# A nanobody against a bacterial UspA domain

The target, a bacterial UspA domain-containing protein: MNIVVAYRKSHLHTKLLEEAIKQARTSEGTIHLITSLPGGPRQSVEELDESQNALDEAVQIVEKENIPCEAHLLVRGQSSGEDIVQFAQEHDAGLIIIGVEKKSKVGKFIMGSTAQHVVLQADCPVFTVK

The starting nanobody: QVQLVESGGGSVQPGESLRLSCQASGRSISNDIMAWYRQAPGKQRELVARIDSAGITAYGDSAWGRFTISRDNTRNTVYLQMTSLNVEDTAVYYCNGKHISLEYGLDITIYWGRGTQVTVSS

In silico complex, binder last:
Amino acid sequence: MNIVVAYRKSHLHTKLLEEAIKQARTSEGTIHLITSLPGGPRQSVEELDESQNALDEAVQIVEKENIPCEAHLLVRGQSSGEDIVQFAQEHDAGLIIIGVEKKSKVGKFIMGSTAQHVVLQADCPVFTVK
Amino acid sequence: QVQLVESGGGSVQPGESLRLSCQASGRSISNDIMAWYRQAPGKQRELVARIDSAGITAYGDSAWGRFTISRDNTRNTVYLQMTSLNVEDTAVYYCNGKHISLEYGLDITIYWGRGTQVTVSS
């Protein structure tokens, strides 16, 4: 089974990788770590390099657990939500794992536009990590 | 997806040679940028050698003049010929691949082998 992880280096990255490893063991799955960047004239070279380095580190973490893993940096000129859903379709993903942050001062759960798009548009189960 | 399996590592004495192999499976790597990296204990991973799909090579400072990267696309394999080995070459050596697709914009796929140990001791 192909497991797609919407990955970026953040305070959630450890939880994302831990959950992905757990799900891959249960299903004998393969992990695809993806980072989506918008590209265009404002895309910095430093952000591209940092994203590739973060993905390289994440792949090493997963590979040490003896789980097949690839990383993908997507710069397709569309939103991150569109990239995640399209990539999952292209790879016949059986699961998408995505991080969700709580952003309201009043403690109200708020889902960002990327997570909303993925939950509504994905063809497979979506596992959210907070 | 591509799986990489490194082989040819082992223990040798200073001055000796080793040839590392990286066998790829899952799909052809002929259009991919392939590389060898190494990591010694307590150090950052460093580039040893890189070879692109056209056969153009680049070498890290530690490998220059002593190591040669090559590829055999018919066998889906990448090699690292190491000569004049010294103690400082002791590390885990990793095969790495990078696939660039322009079908939907720019997609960079990055994949790694699990590494092979090279130990150089007197």
């Amino acid at each position: 089974m192909n497991i797609v992880v919407a990955y970026r280096k953040s305070h959630l990255h450890t939880k994302l990788l831990e959950e992905a490893i757990k799900q891959a063991r249960t299903s004998e799955g393969t992990i695809h770590l993806i980072t989506s960047l918008p590209g265009g004239p404002r895309q910095s070279v430093e952000e591209l390099d940092e994203s590739q380095n973060a993905l390289d580190e994440a792949v090493q973490i997963v590979e040490k657990e003896n789980i097949p893993c690839e990383a993908h940096l997507l710069v397709r000129g569309q939103s991150s939500g569109e990239d995640i859903v399209q990539f999952a379709q292209e790879h016949d993903a059986g699961l998408i794992i995505i991080g969700v942050e709580k952003k309201s001062k009043v403690g109200k759960f708020i889902m960002g536009s990327t997570a909303q798009h993925v939950v509504l548009q994905a063809d497979c189960p979506v596992f959210t990590v907070k | 997806q591509v799986q990489l399996v490194e082989s040819g590592g082992g223990s040798v004495q200073p001055g000796e040679s080793l040839r590392l192999s990286c066998q790829a499976s899952g799909r052809s790597i002929s259009n991919d940028i392939m590389a060898w990296y190494r990591q010694a204990p307590g150090k950052q991973r460093e580039l040893v050698a890189r070879i692109d799909s056209a056969g153009i090579t680049a070498y890290g400072d530690s490998a220059w003049g002593r190591f040669t990267i090559s590829r055999d696309n018919t066998r889906n394999t990448v090699y690292l010929q190491m000569t004049s080995l010294n103690v400082e070459d002791t590390a885990v050596y990793y095969c790495n691949g990078k696939h660039i697709s322009l079908e939907y914009g720019l997609d960079i796929t990055i994949y790694w082998g699990r590494g092979t140990q090279v130990t150089v001791s007197s």

The site comprised a target strand running through Ala71, Leu73 and Val75, the helix from Gln52 to Glu63, and a corner around Arg76 and Glu90. The binder's CDR3 lay antiparallel to that strand, with Leu106, Ile108 and Ile110 making backbone hydrogen bonds to it, while framework residues Trp112 and Arg114 met the helix.

All structures and binding effects described here came from prediction, with nothing measured at the bench. Residues are numbered sequentially along each chain, without an antibody scheme. Each design was made from, and compared with, the best so far, called the template.

Design 1. With arginine in place of the binder's Tyr104, in CDR3, predicted affinity increased. Tyrosine had rested against the target's Arg76 and Glu90. Arginine still touched Arg76, but added a salt bridge to Glu90 and a hydrogen bond to Gln86, which apparently outweighed the closeness of like charges. This became the template.

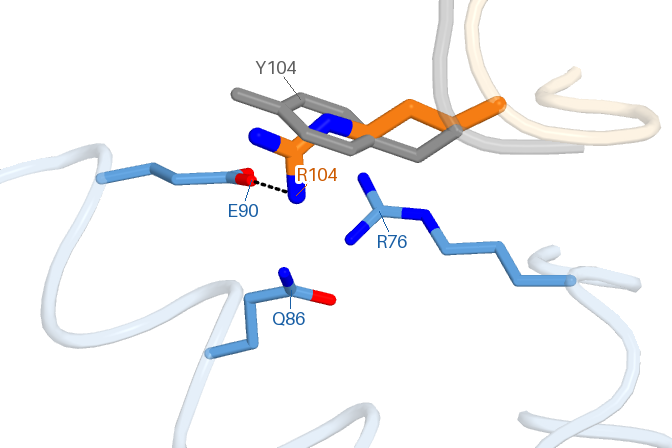
Arginine (new, orange) in place of Tyr104 (old, gray), with the target's Arg76, Gln86 and Glu90 in blue. Dashes in these pictures mark polar contacts in a single prediction; the discussion ignores those that don't recur across predictions.

Design 2. Glycine in place of the binder's Asn31 left the prediction about level. Neither residue made a lasting contact with the target from this CDR1 position, and the template kept asparagine.

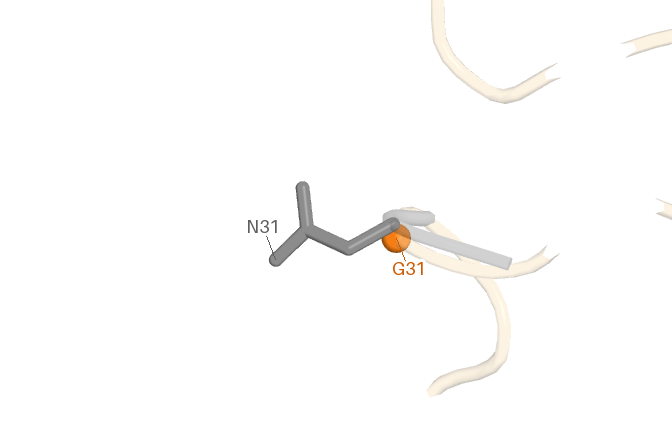
Glycine in place of Asn31, with no target residue near enough to draw.

Design 3. Valine in place of the binder's Arg104 came out far behind in the prediction, with no reliable binding arrangement. Valine is uncharged and much shorter than arginine or tyrosine, so it probably could not reach the target's Glu90. Arginine stayed.

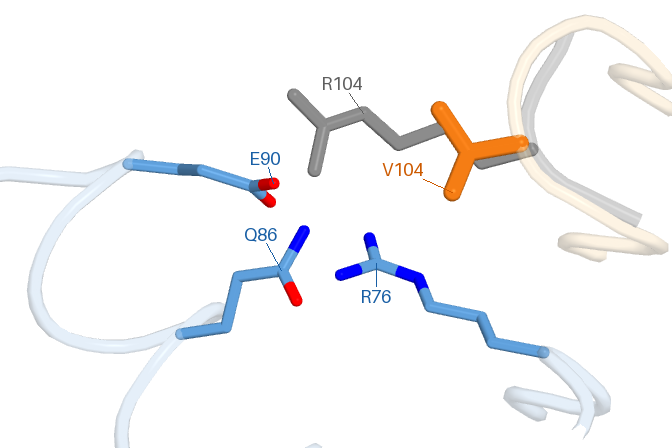
Valine in place of Arg104, with the target's Arg76, Gln86 and Glu90.

Design 4. Leucine in place of the binder's Asp107, in CDR3, made the modelled interaction much weaker and left the complex uncertain. Aspartate had lain against the target's Leu74 and formed a salt bridge with Arg76. Leucine might suit the former but cannot supply the charge, the likely reason for the drop. Aspartate was retained.

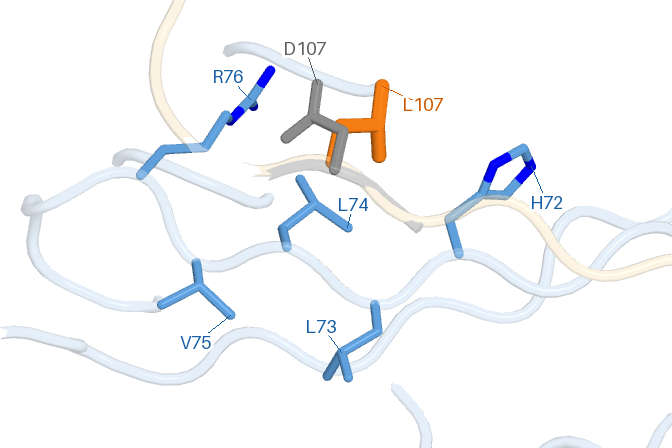
Leucine in place of Asp107, beside the target's His72 through Arg76.

Design 5. For asparagine in place of the binder's Ile110, predicted affinity decreased sharply, and the nanobody could not be placed with confidence. Isoleucine had leaned on the target's Gln52 while its backbone bonded to Ala71. A polar amide is presumably a poor filler for this space between helix and strand. The edit was dropped.

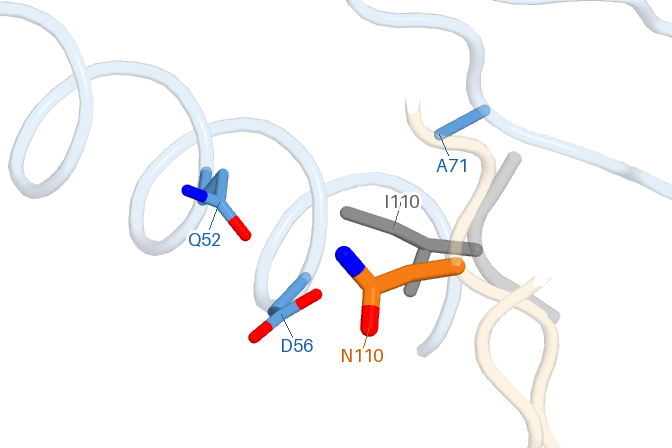
Asparagine in place of Ile110, overlaid on the template's pose, with the target's Gln52, Asp56 and Ala71.

Design 6. Isoleucine in place of the binder's Leu106 was inferior by the score. The backbone hydrogen bond to the target's Val75 survived, but leucine's packing against that residue was lost, as was packing of the binder's Arg114 against the target's Asn66. Branching next to the backbone may have put the bulk in an unhelpful place. Leucine stayed.

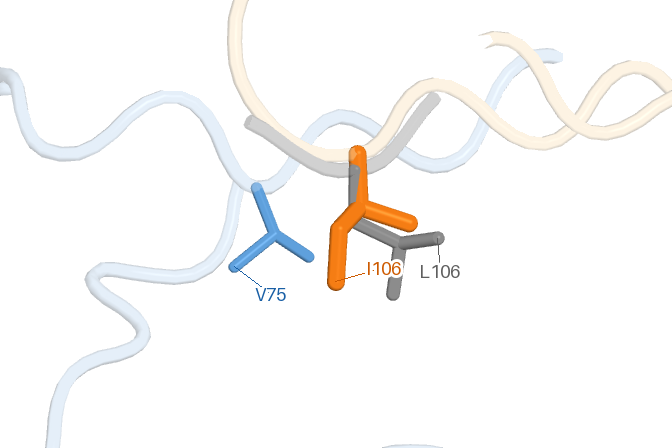
Isoleucine in place of Leu106, beside the target's Val75.

Design 7. Tryptophan in place of the binder's Leu106 fell far behind in the prediction. No dependable complex emerged, so the cause could only be inferred: the rigid indole may have been too large for leucine's spot against the target's Val75. The template was unchanged.

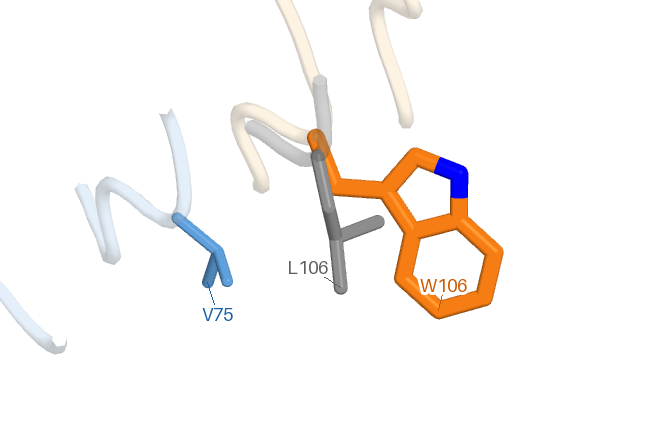
Tryptophan in place of Leu106, beside the target's Val75.

Design 8. With valine in place of the binder's Leu106, the modelled interaction got weaker. Like isoleucine, it held the backbone bond to the target's Val75 without the packing, probably for lack of reach. Elsewhere the binder's Arg104 settled against Glu90, and its Gln1 drew away from Thr30. Valine was not kept.

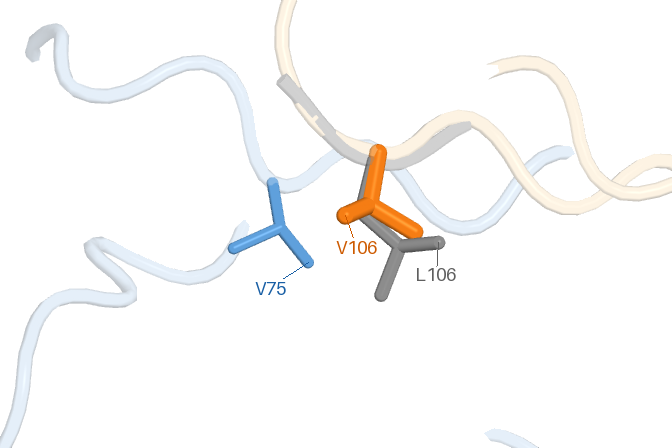
Valine in place of Leu106, beside the target's Val75.

Design 9. Glycine in place of the binder's Ser101 decreased predicted affinity. Neither had a persistent target contact, so the interface offered no explanation, although glycine may have loosened CDR3. Serine was retained.

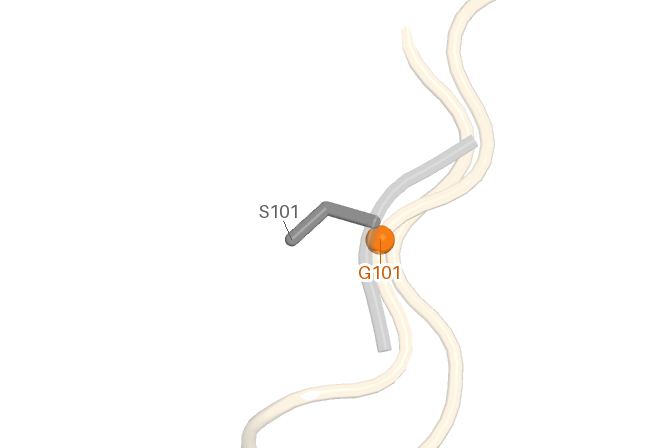
Glycine in place of Ser101, with no target residue near enough to draw.

Design 10. Lysine in place of the binder's Leu106 was inferior by the score. The backbone again bonded to the target's Val75 while the packing disappeared, and new packing of the binder's Arg104 against Glu90 did not compensate. Lysine has the length, but its charged tip probably made it a poor partner for valine. Leucine remained.

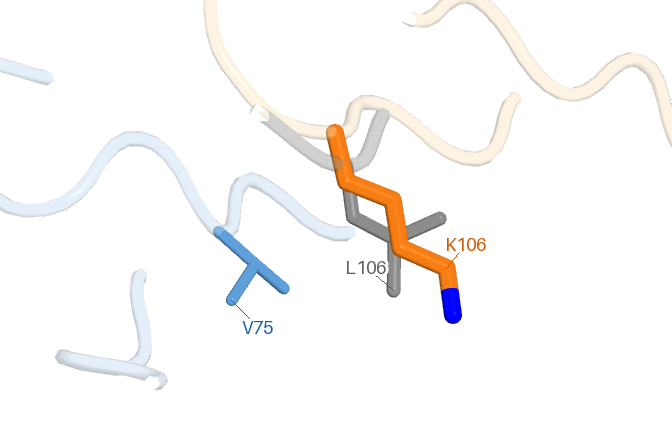
Lysine in place of Leu106, beside the target's Val75.

Design 11. Tyrosine in place of the binder's Ile110 made the modelled interaction far weaker, with no trustworthy placement of the nanobody. Isoleucine had fitted beside the target's Gln52, where a large ring might crowd the helix and disturb the backbone bond to Ala71. The edit was discarded.

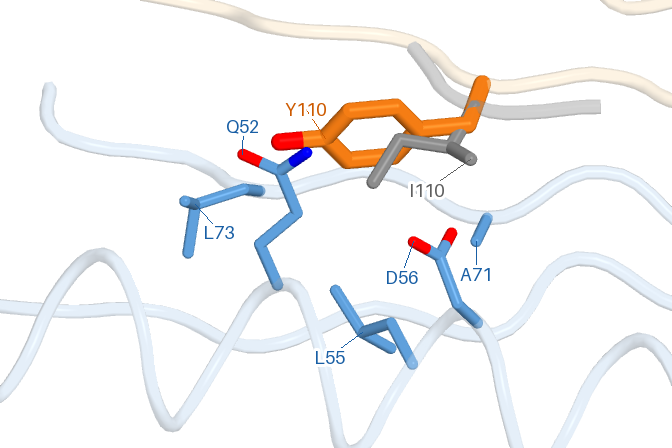
Tyrosine in place of Ile110, with the target's Gln52, Leu55, Asp56, Ala71 and Leu73.

Design 12. Glutamate in place of the binder's Ala58, in CDR2, came out ahead in the prediction. Neither residue touched the target consistently. The binder's Asp107 gained packing against the target's Arg76, but the contacts did not show how the edit helped. The new template carried Glu58 and Arg104.

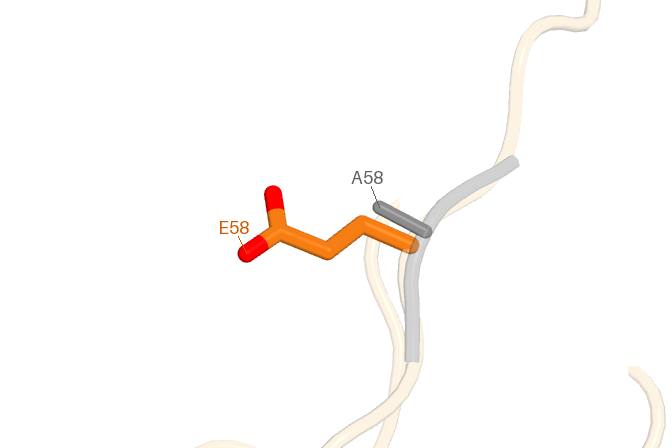
Glutamate in place of Ala58, with no target residue near enough to draw.

Design 13. With methionine in place of the binder's Leu106, predicted affinity was essentially unchanged. Methionine preserved both the backbone bond and the packing with the target's Val75, though the binder's Asp107 lost its packing against Arg76. A flexible, nonpolar chain seemed able to stand in for leucine, but the template stayed as it was.

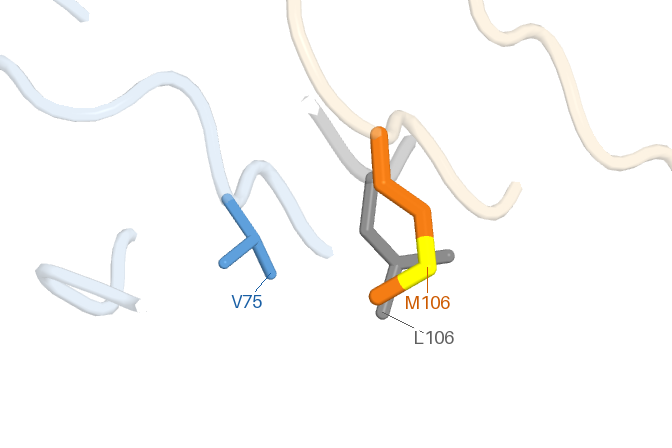
Methionine in place of Leu106, beside the target's Val75.

Design 14. Arginine in place of the binder's Lys98, near the start of CDR3, was far superior by the score. Lysine had hydrogen-bonded to the target's Gln52. Arginine kept that bond and added a salt bridge to Asp56, one helical turn along, probably because its broad guanidinium group could serve both. The binder's Ile110 now also touched Leu55, and its Arg114 gained packing and a hydrogen bond at Glu63, while Asp107 gave up packing against Arg76. Arg98 joined the template.

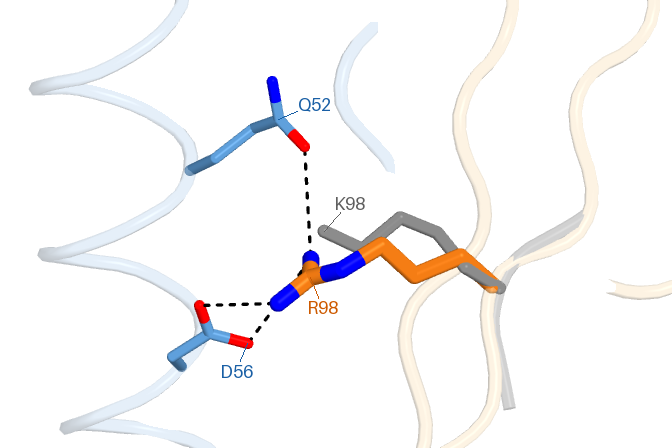
Arginine in place of Lys98, with the target's Gln52 and Asp56.

Design 15. Histidine in place of the binder's Ile110 decreased predicted affinity greatly. It kept the backbone bond to the target's Ala71 and both touched and hydrogen-bonded to Gln52 and Asp56, but lost the nonpolar contact with Leu55. Despite some gains elsewhere, the binder's Arg98 lost its bond to Gln52, Asp107 its salt bridge to Arg76, and Arg114 its bond to the Glu63 backbone. Together with asparagine and tyrosine, this suggested that the position needed a compact aliphatic side chain. Isoleucine stayed.

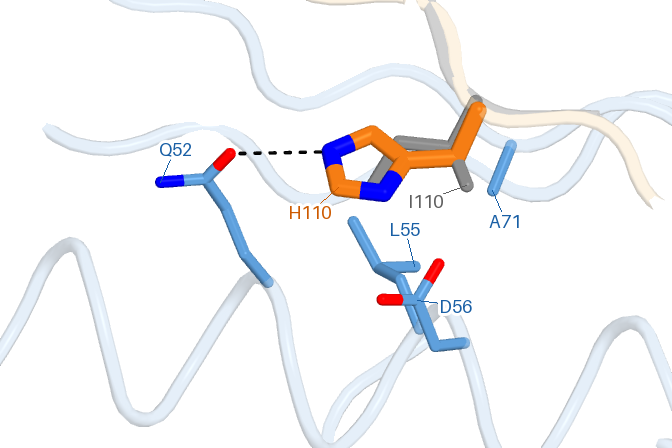
Histidine in place of Ile110, with the target's Gln52, Leu55, Asp56 and Ala71.

Design 16. Proline in place of the binder's Ile108 left the modelled interaction much weaker and its geometry unresolved. Isoleucine had touched the target's Gln52 and Leu73 and paired with the Leu73 backbone. Proline has no amide hydrogen and fits strands poorly, so it probably broke that pairing. It was not adopted.

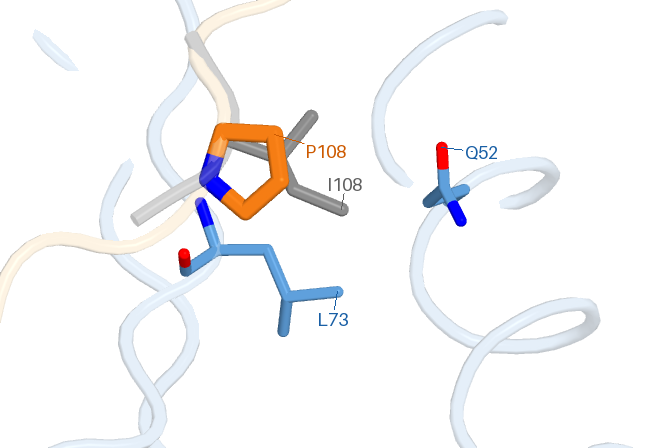
Proline in place of Ile108, overlaid on the template's pose, with the target's Gln52 and Leu73.

Design 17. Arginine in place of the binder's Gly105, in CDR3, was markedly inferior by the score and yielded no convincing complex. Glycine had only grazed the target's Val75. The loop may have needed glycine's backbone freedom, or a bulky cation may have been unwelcome near the target's Arg76. Glycine was retained.

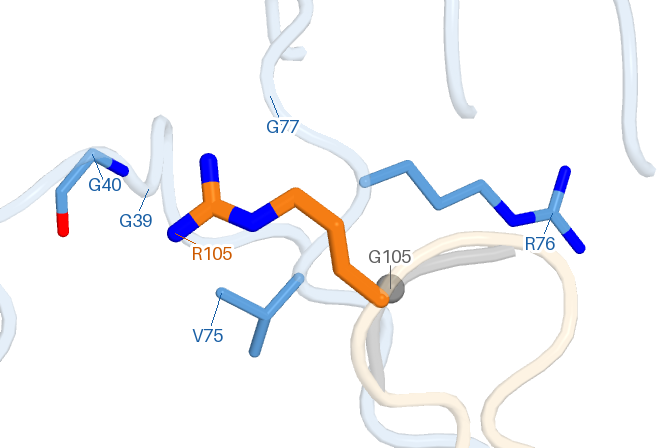
Arginine in place of Gly105, with the target's Gly39, Gly40, Val75, Arg76 and Gly77.

Design 18. Valine in place of the binder's Ile108 came out about even in the prediction. It lost the packing against the target's Gln52 and Leu73 but kept the backbone bond to Leu73. Set beside proline, this suggested that strand pairing mattered more here than side-chain bulk. The template kept isoleucine.

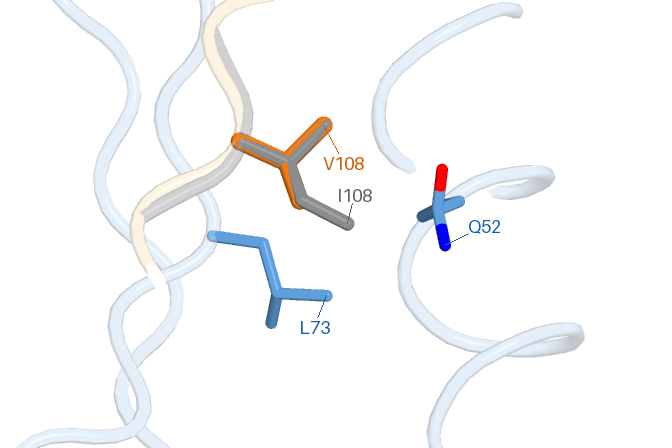
Valine in place of Ile108, with the target's Gln52 and Leu73.

The best overall was design 14, carrying Glu58, Arg98 and Arg104. It was far ahead of the starting nanobody in the prediction, with a confidently modelled interface.

Its sequence: QVQLVESGGGSVQPGESLRLSCQASGRSISNDIMAWYRQAPGKQRELVARIDSAGITEYGDSAWGRFTISRDNTRNTVYLQMTSLNVEDTAVYYCNGRHISLERGLDITIYWGRGTQVTVSS

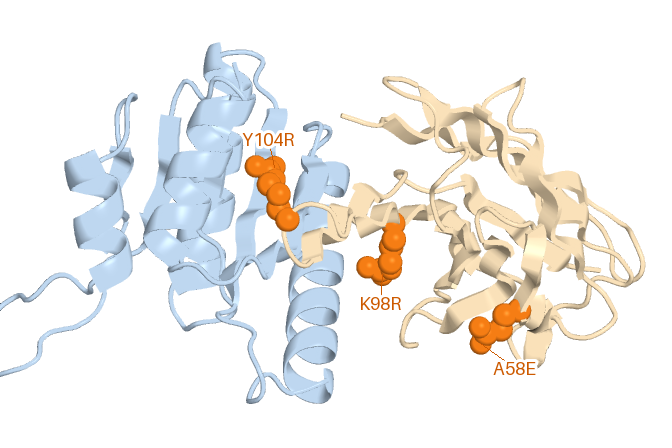
The whole final complex, with the target pale blue, the binder pale orange and the side chains that differ from the start as orange spheres.

Against this target, the predictions favored a CDR3 whose residues 106, 108 and 110 paired with the backbone of the target's Val75, Leu73 and Ala71. Binder position 106 preferred leucine or methionine, 108 accepted isoleucine or valine, and 110 did best with isoleucine, against the target's Gln52 and Leu55. Around that strand they favored complementary charges: the binder's Arg98 for Asp56, Asp107 for Arg76, and Arg104 for Glu90. The binder's Trp112 and Arg114 lay along the target helix but were never varied, and Glu58 helped for no clear reason.

The predictions disfavored proline at binder position 108, polar or aromatic residues at 110, and beta-branched, charged or very large ones at 106. They also argued against trading the charges at 104 and 107 for aliphatic side chains, and against arginine in place of Gly105 or glycine in place of Ser101.